Client: The target is a nucleotidyltransferase domain-containing protein from the Terrabacteria group.

Target sequence: MIIDETVVAAVSPHPAVERIELVGSRAEGRATRWSDWDFGVRARDFPAIAEALPGLLAPLEALVEQWDRLSEHQCWMLILRGPVKVDLIFAEEPHEKEPPWEPGPDTLGGIDDHFWDWMLWLRSKEAGGKDDVVAAELEKLSGHLLAPLGVEAPPASIAEGVSAYRKARDRAEQRFGVRVSRELESAVAPAL

Starting minibinder: MTKKYYNEDGNLIAEATRSDDGRLKGAKIYYENDPKALELYELQQTDPKRQVKELFRFLKALD

Predicted starting complex, target first:
Amino acid sequence: MIIDETVVAAVSPHPAVERIELVGSRAEGRATRWSDWDFGVRARDFPAIAEALPGLLAPLEALVEQWDRLSEHQCWMLILRGPVKVDLIFAEEPHEKEPPWEPGPDTLGGIDDHFWDWMLWLRSKEAGGKDDVVAAELEKLSGHLLAPLGVEAPPASIAEGVSAYRKARDRAEQRFGVRVSRELESAVAPAL
Amino acid sequence: MTKKYYNEDGNLIAEATRSDDGRLKGAKIYYENDPKALELYELQQTDPKRQVKELFRFLKALD
């Protein structure tokens, strides 16, 4: 699959889309194999394209699709097999950061989706030599996701973050009587 | 570079923007004046995987 052409072909013909373009490290010729596929999207009608995106992006066969809770602008995030992270960034559509997760039987699935997306993103930054970004982001991960699950200390590494999350998730599953699918973890964790 | 495509009646039915190395960077379909373009537009709603494949075939046939 040629990711950039597939995303463009799926999205650009939609009447609610004015423009889509590859941006970020892959557009600038400095990408690693861990780099995200980032696309800037300008919407004519954001509510319309936001509703359509899951259907339109079906050709990617994503493991997960979600809106970024913590970005300043609306960003549709996907994880593909590989694993590969794809982001559609709507820079003209403002977004207010959401509060930390509140664990419960209805939120553990979303927490899991967000956790593995965040880990894959951190791996990309680590591979790019951005260790200060990784350290700062592990603090944010702790406040927004791990501390709500009962993990008291920020992890010092991606590996520590994964270990702490898996334990906390197992405890939360038992507490709430639900089970989060391991499909996303199985696809992402080996690449970290 | 954007290339415009017209049907036999002279109506604009598609635009494709490509990079210098030929990679697709954007496509628009103008479905009001061409039955094949309308079919392609309707696939977005009913079969997006097929729509992507058919878009590439559509543009190639117009080249």

Consultant: All structures and binding outcomes here are computed, and none has been checked by experiment.

Client: What do the binder mutations Arg23Glu, Leu24Arg and Ile29Val do to binding?

Consultant: Predicted binding becomes much weaker, with no reliable pose. In the binder's loop, Arg23 formed a salt bridge with target Asp4, and Leu24 lay against target Glu5, Val8 and Ala9. Strand residue Ile29 only grazed the target. Charge repulsion and lost hydrophobic packing are plausible causes, but neither is isolated.

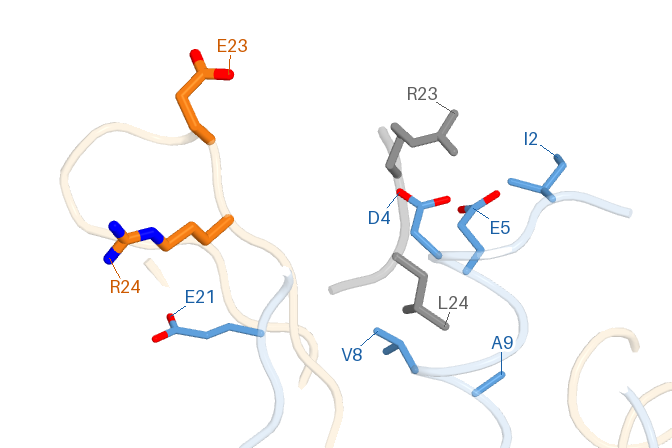
Leu24Arg and Arg23Glu on the earlier pose near target Asp4, Glu5 and Val8, with old side chains gray, new ones orange and target residues blue. In every panel, a dashed line is a polar contact in that particular model; only those that persist from model to model count as bonds in the text.

Client: Would Arg23Lys, Lys49Ala and Val52Tyr make the binder better or worse?

Consultant: Much worse, by prediction, and its placement is uncertain. On the binder's second helix, Lys49 paired with target Glu61, while Val52 nestled against target Ala9, Ala10 and Pro59. Tyrosine may be too bulky there, though any of the three could contribute.

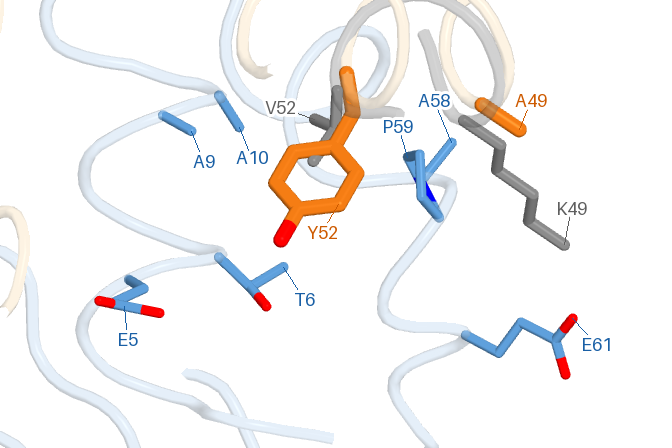
Val52Tyr and Lys49Ala near target Ala9, Ala10, Pro59 and Glu61.

Client: Does Pro48Met improve affinity?

Consultant: No, predicted affinity drops sharply, and no dependable pose emerges. Pro48, in the second helix, rested on target Gly55, Leu56 and Pro59. Its compact, rigid ring probably allows a close approach that flexible methionine does not.

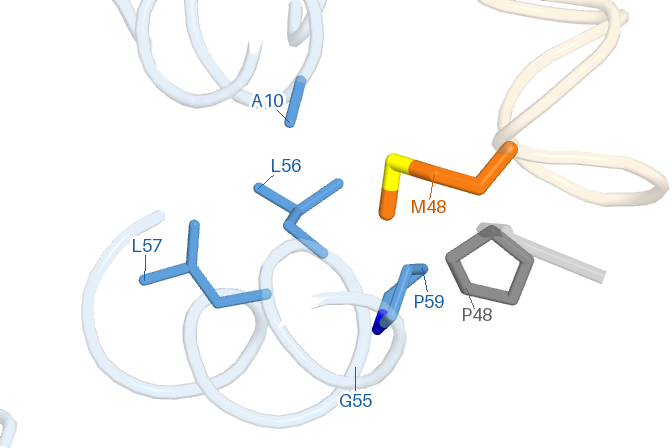
Pro48Met near target Gly55, Leu56 and Pro59.

Client: I need a binder at least as good as the running best, still the starting design. Does Gly26Phe clear that bar?

Consultant: Yes, it surpasses it in the predictions and becomes the running best. Gly26, on the third strand, hardly reached the target. Phenylalanine packs against target Ser12, Glu18, Arg19 and Ile20. Filling that space apparently outweighs losing binder Lys28's hydrogen bonds to the backbone of target Ser12 and Val17.

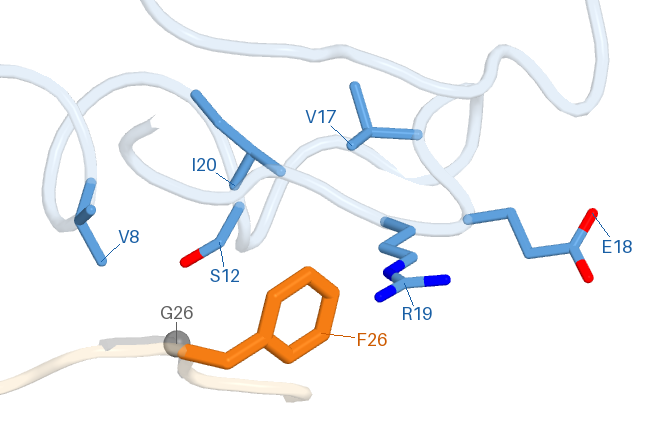
Gly26Phe near target Ser12, Glu18, Arg19 and Ile20.

Client: What effect do Gln44Glu, Pro48Gln and Lys49Glu have?

Consultant: Modelled binding becomes far weaker, without a trustworthy pose. Gln44, in the first helix, touched target His14 and Leu56. The variant also gives up the proline and puts negative charge where Lys49 paired with target Glu61. Either could hurt.

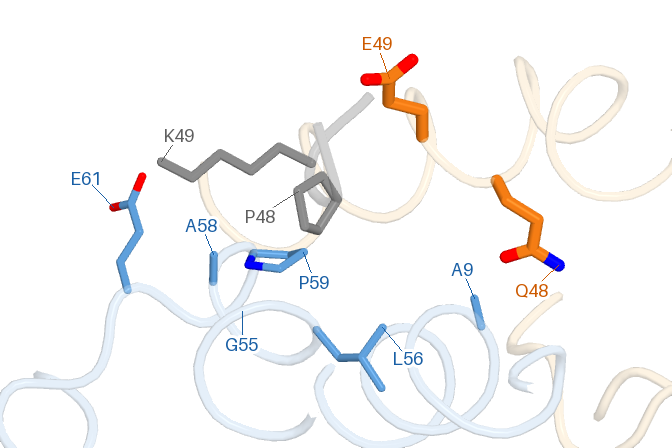
Lys49Glu and Pro48Gln on the earlier pose near target Gly55, Leu56 and Glu61.

Client: Would Pro48Trp be better or worse?

Consultant: Far worse, as computed, with no convincing placement. Proline sat against target Gly55 and Leu56, and tryptophan's large rings probably cannot fit so near that helix.

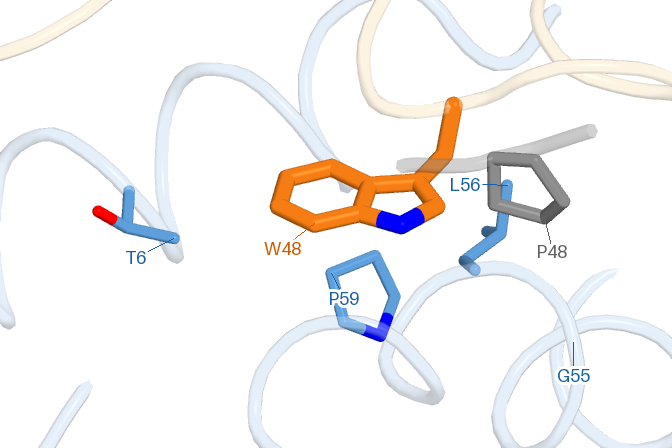
Pro48Trp near target Gly55, Leu56 and Pro59.

Client: Do Phe26Asn and Pro48Phe improve affinity?

Consultant: No, expected affinity falls steeply. Asn26 hydrogen-bonds to target Ser12 but loses the ring's broad packing. Phe48 keeps target Gly55 and loses Leu56, while binder Lys49 stops packing against target Ala58 and Glu61. Both sites seem to suffer.

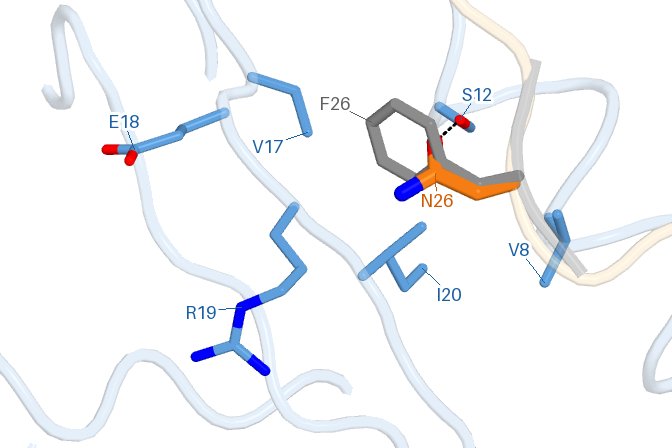
Phe26Asn near target Ser12, Glu18, Arg19 and Ile20.

Client: Does Phe26His at least match the running best?

Consultant: No, it is predicted to fall far short. Histidine also trades the packing for a hydrogen bond to target Ser12, although binder Pro48 regains target Pro59. This single mutation suggests that the site favors a large nonpolar ring over a polar one.

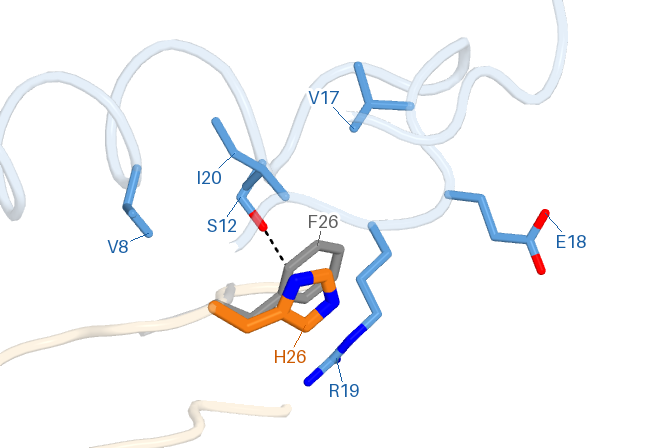
Phe26His near target Ser12, Glu18, Arg19 and Ile20.

Client: How do Gln51Phe and Lys53Glu affect binding?

Consultant: Predicted binding becomes stronger, and both join the running best. In the second helix, Gln51 only brushed target Ala9, Ala10 and Pro13, whereas phenylalanine packs against Pro13. Position 53 makes no lasting contact before or after. Aromatic rings pair well with proline, so Phe51 is the likelier contributor, but it is not tested alone.

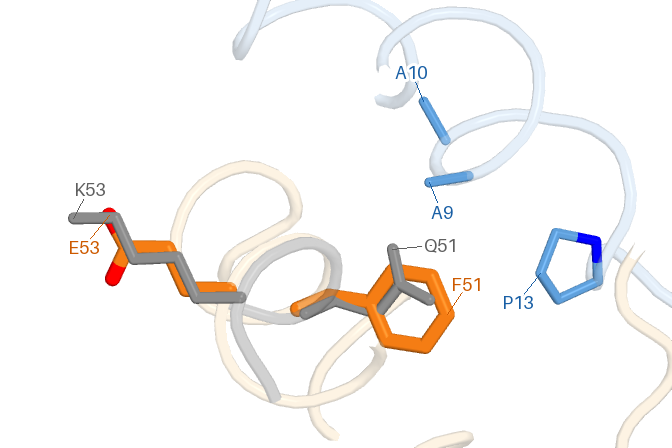
Gln51Phe and Lys53Glu, with target Ala9, Ala10 and Pro13.

Client: Would Leu24Lys, Ile29Tyr and Gln44Asp make it better or worse?

Consultant: Much worse in the model, which finds no reliable pose. As in the first round, a charged residue replaces Leu24 beside nonpolar target Val8 and Ala9. That is a reasonable suspect, but extra bulk at 29, near target Pro13, or a shorter, acidic residue at 44 could matter too.

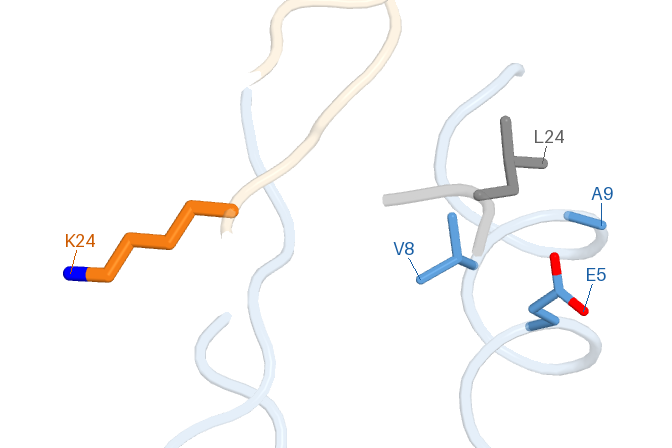
Leu24Lys on the earlier pose near target Glu5, Val8 and Ala9.

Client: Is affinity improved by Arg23Leu and Lys49Tyr?

Consultant: No, computed affinity drops greatly. Leu23 touches target Ile2 but forfeits the salt bridge to Asp4. Tyr49 replaces the Glu61 salt bridge with hydrogen bonds to target Glu61 and the Ala58 backbone, plus extra packing, while binder Val52 loses target Pro59. The new contacts apparently cannot repay those losses.

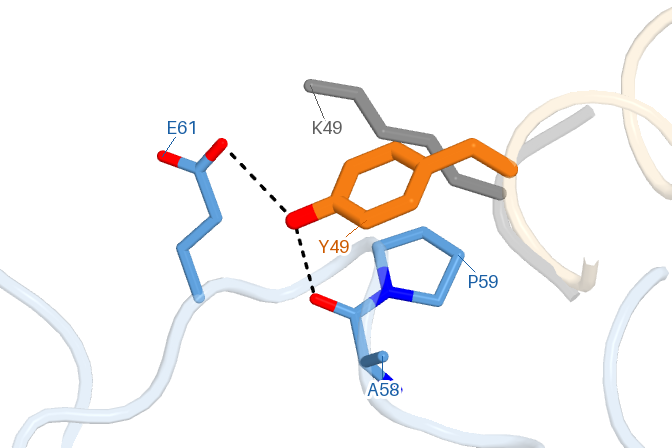
Lys49Tyr near target Ala58, Pro59 and Glu61.

Client: Does the variant with Arg23Asn, Gln44Leu and Phe56His hold its own against the running best?

Consultant: No, the prediction puts it far below. Asn23 loses the salt bridge to target Asp4, and His56, in the second helix, loses phenylalanine's contact with target Ala9. Leu44 keeps target His14 and exchanges Leu56 for Pro15. Elsewhere, some packing is gained, but binder Leu24 leaves target Val8 and the Glu61 salt bridge breaks. A loosened hold on the target's first helix may explain the decline.

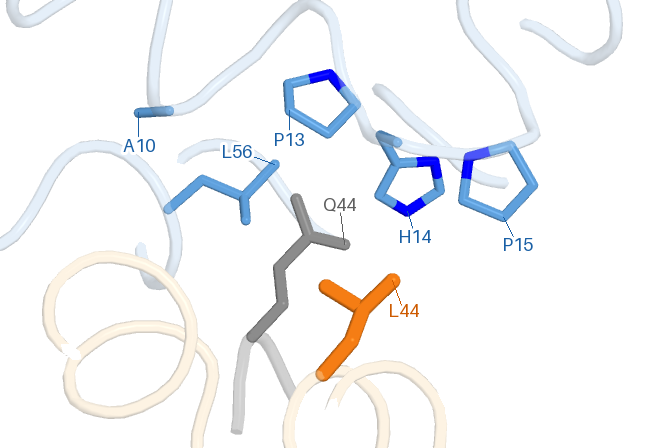
Gln44Leu near target His14, Pro15 and Leu56.

Client: What happens to binding with Pro48His and Val52Thr?

Consultant: It is predicted to become much weaker. His48 still touches target Gly55 and Leu56, while Thr52 keeps target Pro59 but loses Ala9 and Ala10. Threonine is about valine's size, so its hydroxyl may suit this nonpolar patch poorly. Losing proline could also contribute.

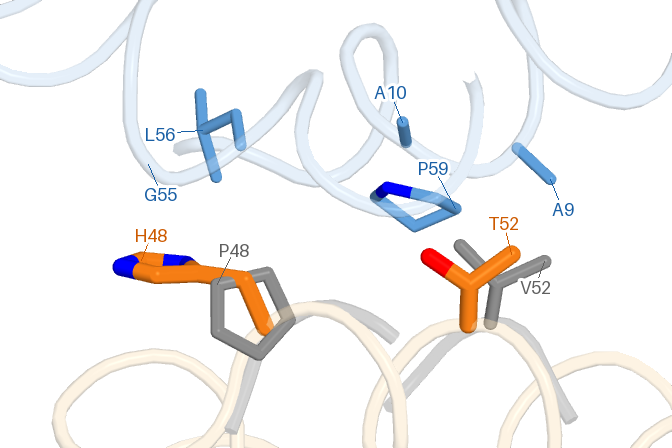
Pro48His and Val52Thr near target Ala9, Ala10, Gly55, Leu56 and Pro59.

Client: Is Gln44Ser alone better or worse?

Consultant: Worse, according to the prediction. Glutamine reached target His14 and Leu56, whereas serine holds no consistent contact, probably because it is too short in this pose.

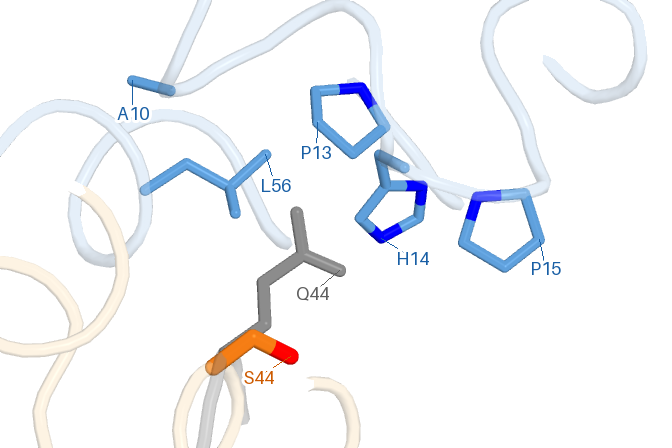
Gln44Ser near target His14, Pro15 and Leu56.

Client: Do Gln44Ser, Lys49Ala and Asp63Glu together improve affinity?

Consultant: Yes, predicted affinity improves, and all three are kept. Ser44 now makes a backbone hydrogen bond with target His14 and packs against Pro15. Ala49 gives up target Pro59 and the Glu61 salt bridge, touching Gly55 instead. Position 63, at the binder's tail, stays out of steady contact.

Binder Ile29 and Pro48 gain target Pro13 and Ala52 respectively, Phe51 moves from target Pro13 to His14, and binder Lys25 loses a salt bridge to target Asp4. Since serine alone hurt, its partners matter. Perhaps the smaller Ala49 lets the binder settle differently, though its effect is not separated from Glu63's.

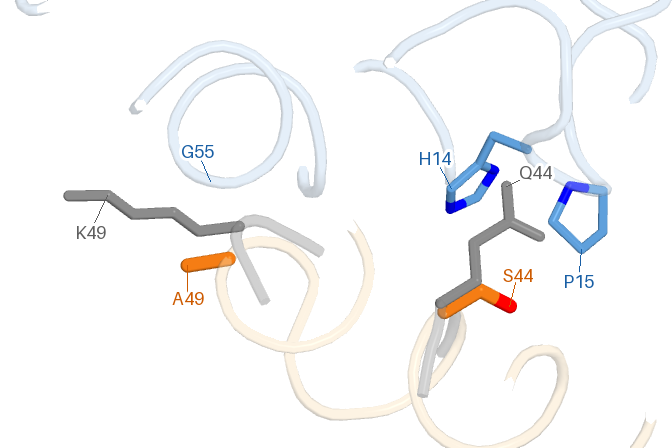
Gln44Ser and Lys49Ala near target His14, Pro15 and Gly55, with the old binder laid onto the new pose.

Client: Which design is best overall?

Consultant: That last one, carrying Gly26Phe, Gln44Ser, Lys49Ala, Gln51Phe, Lys53Glu and Asp63Glu. It is predicted to bind far better than the start, with a confidently modelled interface.

Final sequence: MTKKYYNEDGNLIAEATRSDDGRLKFAKIYYENDPKALELYELSQTDPARFVEELFRFLKALE

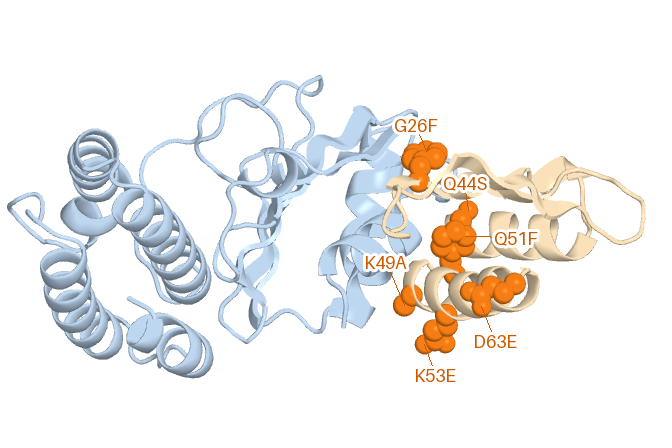
The whole final complex, with the target pale blue, the binder pale orange and side chains that differ from the start as orange spheres.

Client: What does this target want from a binder?

Consultant: The predictions favor close, mostly nonpolar packing. They support phenylalanine at binder position 26, against target Ser12 and Glu18 through Ile20, and compact proline at 48, against target Gly55 and Leu56.

With less certainty, because these positions changed only in combinations, they favor Arg23 for target Asp4, Leu24 for target Val8 and Ala9, and hydrophobic Phe51, Val52 and Phe56 across the target's Ala9, Ala10, His14, Leu56 and Pro59. Serine at 44 is favored only alongside Ala49 and Glu63, where the salt bridge to target Glu61 is dispensable.

They argue against larger residues at 48, polar rings at 26 and, more tentatively, charge at 24 or bulk and polarity at 52. Above all, they discourage trading broad packing for a lone hydrogen bond.